Researcher: The target is the ferrous iron transporter FeoA-like domain-containing protein from unclassified Bacillota.

Target sequence: MEKRRMGLDALRPGEYGVLREILMPGEAKARMEELGLLPETELSCLYRAPHASPAAYAVGGAVFALRKKDAAQIVVEAVR

Starting minibinder: GEEEDDEYFQIEVSSDDNDPKLTIYADLPKSKAQLERFEAAAERAIERVANSSYSDQKKKDLRDFIRKIIKIVRQKFEEAQAAAQ

Modeller: All structures and binding effects discussed here are computed predictions, not measurements.

Researcher: What happens when the binder's isoleucine 24 goes to threonine and phenylalanine 65 to lysine?

Modeller: Computed binding goes down sharply. In the parent sequence, Ile24 pairs backbone to backbone with target Ala65, while the binder's helical Phe65 rests against target Tyr47, Ala49, Pro54, Ala55, Ala56 and Ala65. The variant has no reliable placement, plausibly because polar and charged groups suit this nonpolar patch poorly.

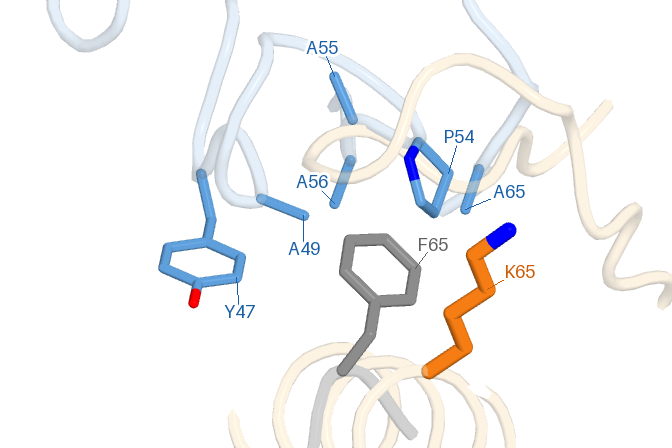
Phenylalanine 65 to lysine, overlaid on the earlier pose near target Tyr47 and Pro54, with the old side chain gray, the new orange and target residues blue. The close-ups each come from a single predicted structure, whose polar contacts are dashed; the discussion ignores those that don't recur across predictions.

Researcher: How about proline 20 to aspartate with tyrosine 25 to aspartate?

Modeller: That is predicted to be very harmful, leaving the binding mode uncertain. Loop residue Pro20 only grazes target Arg67, but Tyr25, on the pairing strand, leans on target Leu35. A carboxylate probably makes a poor neighbor for that leucine.

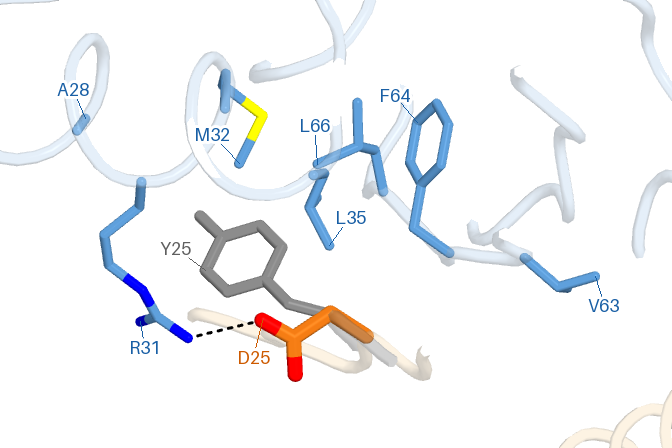
Tyrosine 25 to aspartate, with target Arg31, Met32 and Leu35.

Researcher: And proline 20 to glutamine with leucine 22 to tyrosine?

Modeller: The pair is computed to be unfavorable. Tyr22 meets target Pro54 more fully than leucine did, but Gln20 makes no lasting contact, and binder Asp19 loses its backbone hydrogen bond to target Arg67. Removing the rigid proline may loosen that loop.

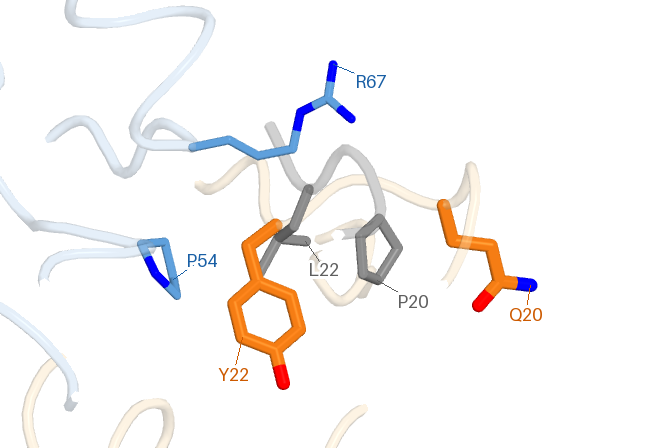
Leucine 22 to tyrosine and proline 20 to glutamine, with target Pro54 and Arg67.

Researcher: What about aspartate 19 to tryptophan and phenylalanine 65 to isoleucine?

Modeller: These swaps are predicted to destabilize the complex greatly, and no dependable arrangement emerges. Tryptophan may crowd the loop beside target Arg67, while branched isoleucine, though hydrophobic, lacks phenylalanine's broad, flat face.

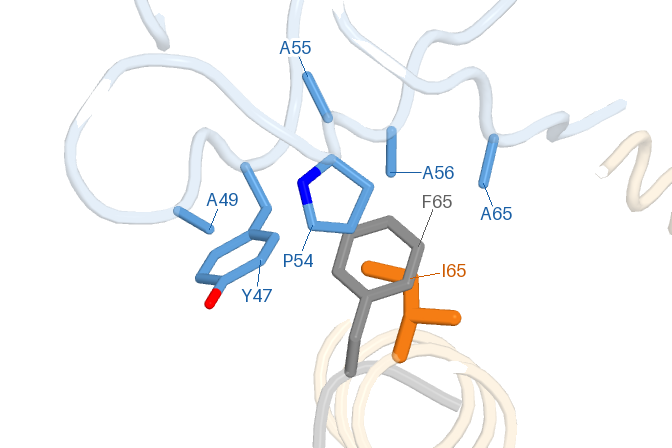
Phenylalanine 65 to isoleucine, with target Tyr47, Pro54 and Ala56.

Researcher: Suppose tyrosine 25 goes to phenylalanine and phenylalanine 65 to histidine.

Modeller: Computed binding drops steeply, with no trustworthy pose. Both positions keep rings, but histidine is smaller and more polar, perhaps too much so for the target's alanine-rich patch. The effect of losing Tyr25's hydroxyl cannot be separated out.

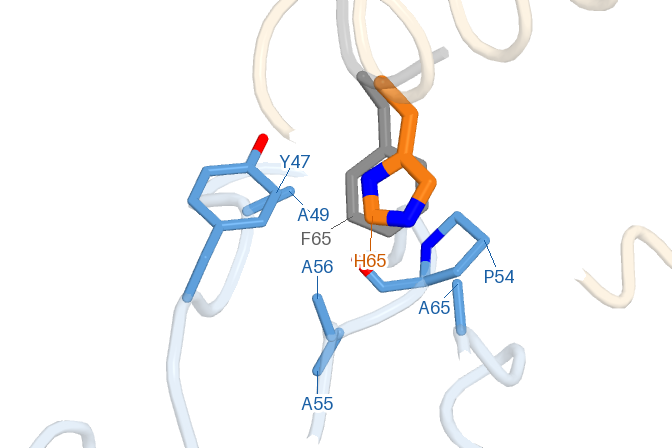
Phenylalanine 65 to histidine, with target Tyr47, Ala49 and Ala56.

Researcher: What of tyrosine 25 to leucine with phenylalanine 65 to methionine?

Modeller: The combination is predicted to be strongly deleterious. Leu25 touches target Met32 as well as Leu35. Met65 keeps target Tyr47, Pro54 and Ala55 but gives up Ala49, Ala56 and Ala65, suggesting that a slender chain underfills the site.

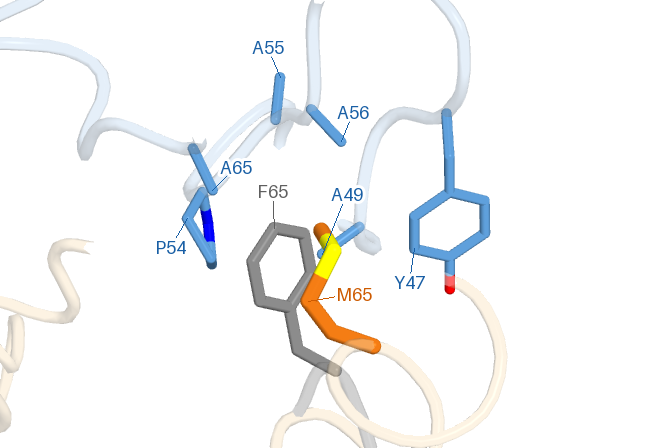
Phenylalanine 65 to methionine, with target Tyr47, Pro54 and Ala55.

Researcher: And aspartate 19 to arginine with lysine 68 to phenylalanine?

Modeller: This is computed to be highly unfavorable, and the binder's position becomes unclear. Arg19 would bring positive charge toward target Arg67. Phe68 replaces a flexible helical lysine, which lay against target Tyr47, with a stiff ring. Either could be responsible.

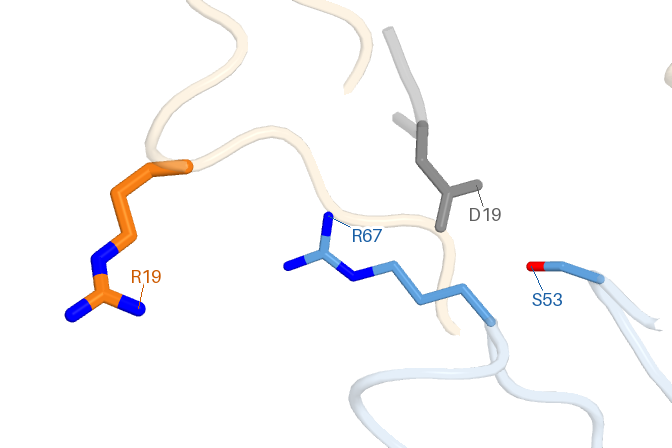
Aspartate 19 to arginine, overlaid on the earlier pose near target Ser53 and Arg67.

Researcher: What comes of aspartate 17 to glutamate, aspartate 27 to tyrosine and lysine 58 to arginine?

Modeller: Computed binding goes up, and this variant becomes the parent sequence. Loop residue Asp27 only brushed target Gly61 and Ala62; the longer tyrosine reaches target Leu35 and hydrogen-bonds to the backbone of Glu34. Binder Leu22 and Leu62 also settle against target Pro54, and binder Asp61 against Pro50. Positions 17 and 58 show no persistent contact, so Tyr27 is the likeliest contributor, though it is not isolated.

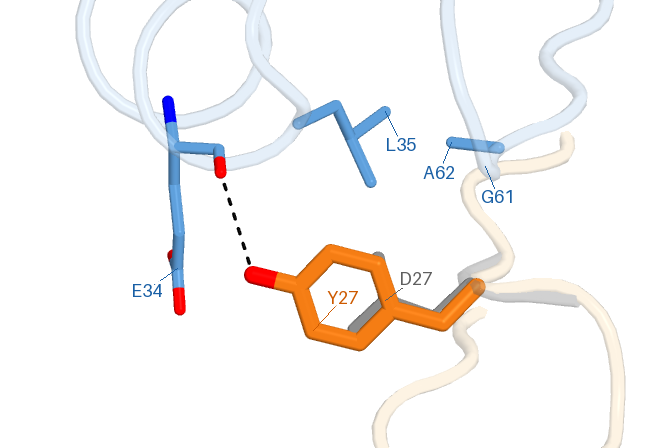
Aspartate 27 to tyrosine, with target Glu34, Leu35, Gly61 and Ala62.

Researcher: How do alanine 26 to phenylalanine and leucine 62 to methionine fare?

Modeller: They are predicted to be harmful. Phe26 retains the backbone pairing with target Val63 and adds side-chain contact there. However, Met62 and binder Leu22 let go of target Pro54, and binder Tyr27 leaves target Glu34 and Leu35 for Ala62. The losses seem to outweigh the gains.

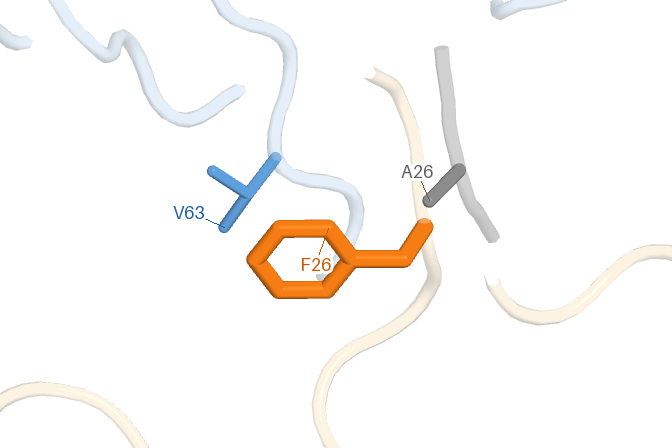
Alanine 26 to phenylalanine, with target Val63.

Researcher: Consider glutamine 10 to methionine, leucine 28 to phenylalanine and phenylalanine 65 to leucine.

Modeller: Computed binding falls a long way, and the complex cannot be placed with confidence. Methionine cannot reproduce Gln10's hydrogen bond to target Arg31. Phe28 adds bulk where leucine fitted beside target Gly61 and Val63, and Leu65 removes the ring from the nonpolar patch.

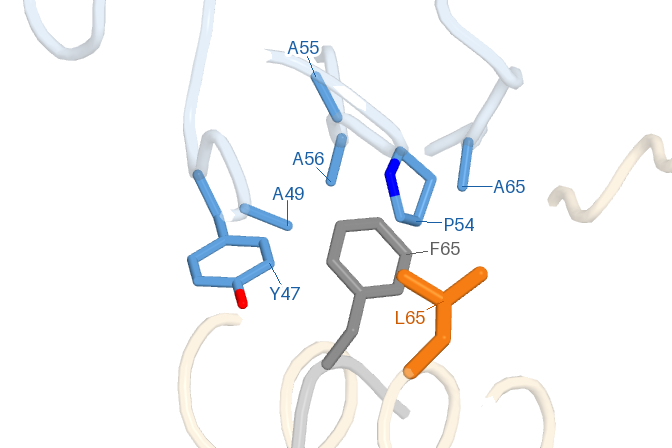
Phenylalanine 65 to leucine, with target Tyr47, Pro54 and Ala56.

Researcher: What about tyrosine 27 to threonine and phenylalanine 65 to tyrosine?

Modeller: That is predicted to destabilize the complex severely, leaving no credible docking. Threonine is probably too short to reach target Glu34 as Tyr27 did, and Tyr65 brings a hydroxyl into largely nonpolar surroundings.

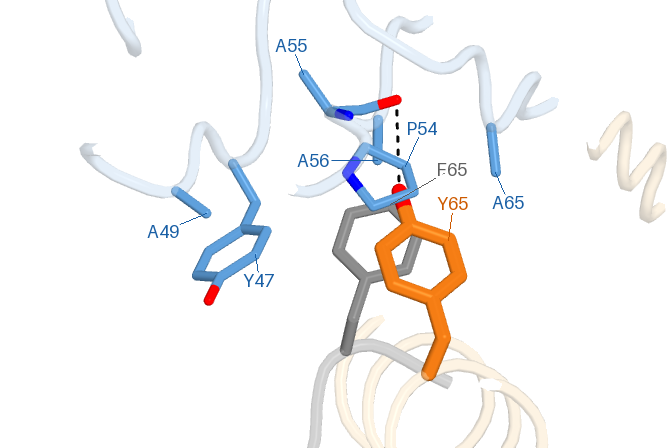
Phenylalanine 65 to tyrosine, with target Tyr47, Ala49 and Ala56.

Researcher: And tyrosine 25 to asparagine, again with phenylalanine 65 to tyrosine?

Modeller: This too is computed to be very unfavorable. Tyr65 covers much the same patch, trading target Ala65 for Arg48 and hydrogen-bonding to the backbone of Ala56. Asn25, however, merely skims the target, whereas the parent's Tyr25 now lies against target Arg31, Met32 and Leu35. The new hydrogen bond apparently cannot compensate.

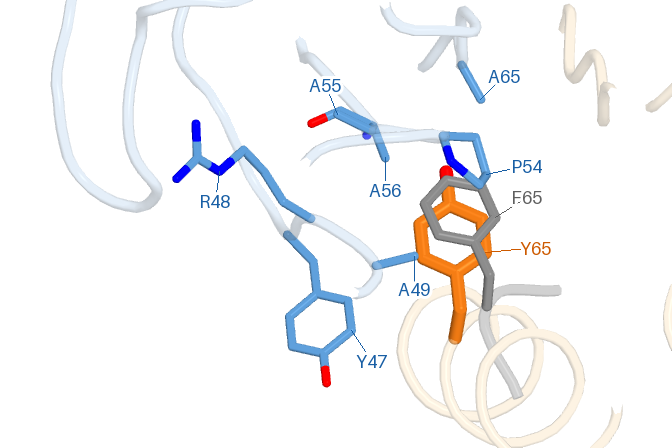
Phenylalanine 65 to tyrosine, with target Tyr47, Arg48 and Ala56.

Researcher: What do aspartate 19 to glutamate and phenylalanine 77 to tyrosine do?

Modeller: They are predicted to be beneficial, and both enter the parent sequence. The contacts do not explain why. Asp19 had come to form salt bridges with target Arg67 and Lys69, while Glu19 simply rests against Lys69. Helical position 77 has no consistent target contact, and binder Gln10 loses its bond to target Arg31.

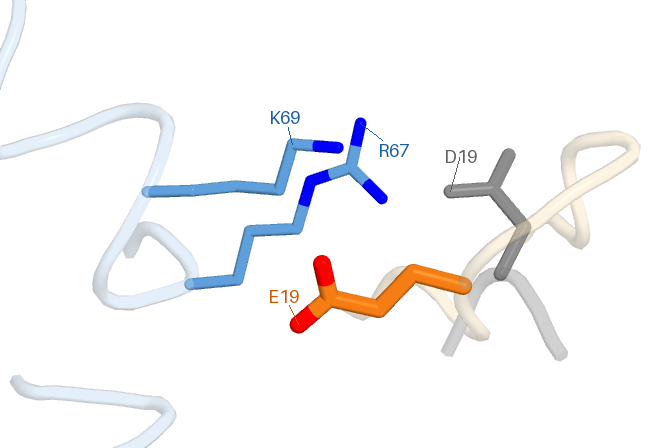
Aspartate 19 to glutamate, with target Arg67 and Lys69.

Researcher: How about alanine 26 to valine with tyrosine 27 to asparagine?

Modeller: The pair is predicted to stabilize the complex and is carried forward. Val26 keeps the backbone pairing and nestles against target Val63, as binder Val73 now does too. Binder Tyr25 gains target Phe64, and Gln10 regains target Arg31. Asn27 surrenders the bond to target Glu34, while binder Leu28 loses its backbone bond to target Gly61 and Glu19 leaves target Lys69. Compact, strand-favoring valine may improve the fit enough to cover those costs.

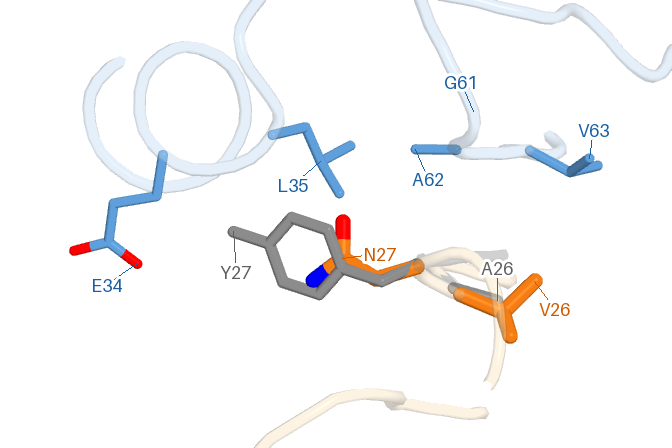
Tyrosine 27 to asparagine and alanine 26 to valine, with target Glu34, Leu35 and Val63.

Researcher: And isoleucine 24 to alanine with leucine 62 to methionine?

Modeller: Computed binding goes down. Ala24 still pairs with the backbone of target Ala65 but loses the side-chain contact, and Met62 again misses target Pro54. Binder Glu19 and Leu28 gain hydrogen bonds while Gln10 loses its own, so reduced nonpolar contact is a plausible cause.

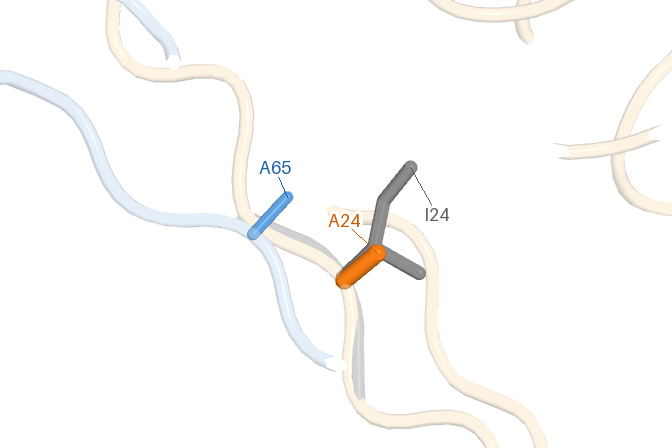
Isoleucine 24 to alanine, with target Ala65.

Researcher: What happens with lysine 21 to phenylalanine and lysine 68 to leucine?

Modeller: The variant is predicted to be deleterious. Phe21 stays against target Arg67 and removes a close approach of like charges, while Leu68 still touches target Tyr47. Binder Tyr25 slips off target Arg31, but otherwise the contacts offer little explanation.

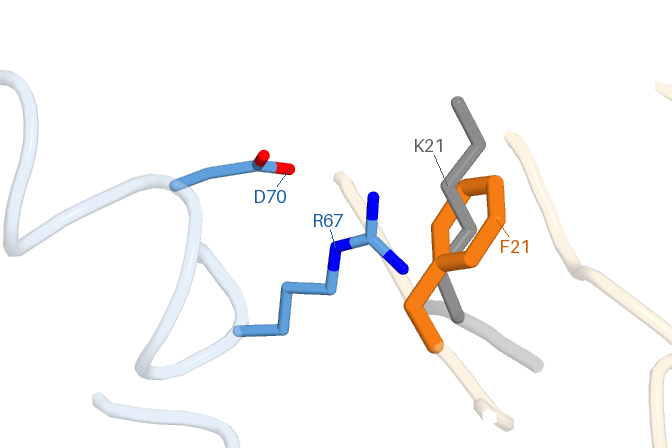
Lysine 21 to phenylalanine, with target Arg67 and Asp70.

Researcher: Take glutamate 19 to valine, leucine 22 to glycine and leucine 62 to valine.

Modeller: These are predicted to be extremely harmful. The binder shifts, Val62 loses target Pro54, Val19 makes no stable contact, and binder Lys21 leaves target Arg67. Leu22 touched the target only lightly, but glycine may weaken its strand and the binder's own core.

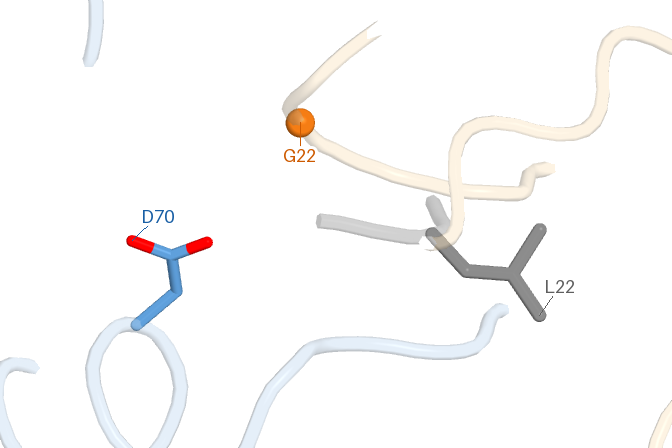
Leucine 22 to glycine near target Asp70, with the old binder overlaid on the new pose.

Researcher: What about aspartate 61 to leucine, phenylalanine 65 to tryptophan and lysine 68 to tryptophan?

Modeller: Computed binding goes down heavily, with no convincing pose. Asp61 sat against target Pro50, and Phe65 and Lys68 both against target Tyr47. Tryptophans a helical turn apart may overcrowd that surface.

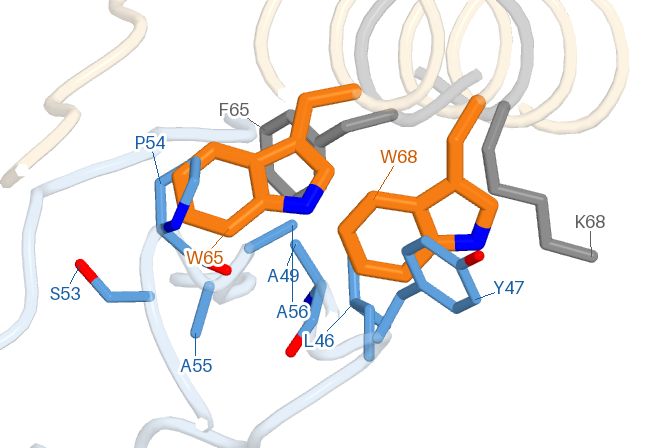
Phenylalanine 65 to tryptophan and lysine 68 to tryptophan, overlaid on the earlier pose near target Tyr47 and Pro54.

Researcher: Which design is best overall?

Modeller: The one carrying Glu17, Glu19, Val26, Asn27, Arg58 and Tyr77. Its computed binding is far above the starting design's, and its interface is predicted with confidence.

Final sequence: GEEEDDEYFQIEVSSDENEPKLTIYVNLPKSKAQLERFEAAAERAIERVANSSYSDQRKKDLRDFIRKIIKIVRQKYEEAQAAAQ

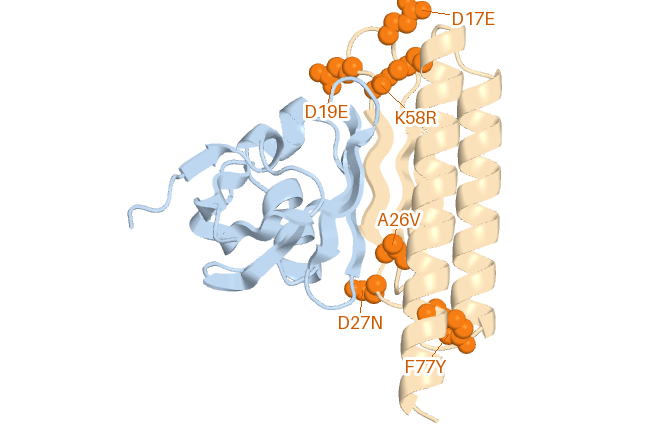
The whole final complex, with the target pale blue, the binder pale orange and side chains that differ from the start as orange spheres.

Researcher: So what does this target want from a binder?

Modeller: The predictions favor a strand that pairs with target Val63 and Ala65, carrying compact hydrophobic side chains such as Ile24 and Val26. Between these, they favor the large ring of Tyr25 against target Arg31, Met32, Leu35 and Phe64.

On the helix, they favor Phe65 over the target's Tyr47, Pro54 and neighboring alanines, supported by Leu62 against target Pro54 and Lys68 against target Tyr47. Every variant replacing Phe65 is predicted to bind far more weakly, although each also carries other swaps. Around the edge, binder Gln10 hydrogen-bonds to target Arg31 and binder Arg58 to the backbone of target Ser53, and an acidic residue at binder position 19 appears suitable.

The predictions argue against small polar residues at binder position 25, shrinking positions 22 or 24, methionine at 62, and piling bulk around 65. They seem to reward a close nonpolar fit more consistently than extra hydrogen bonds.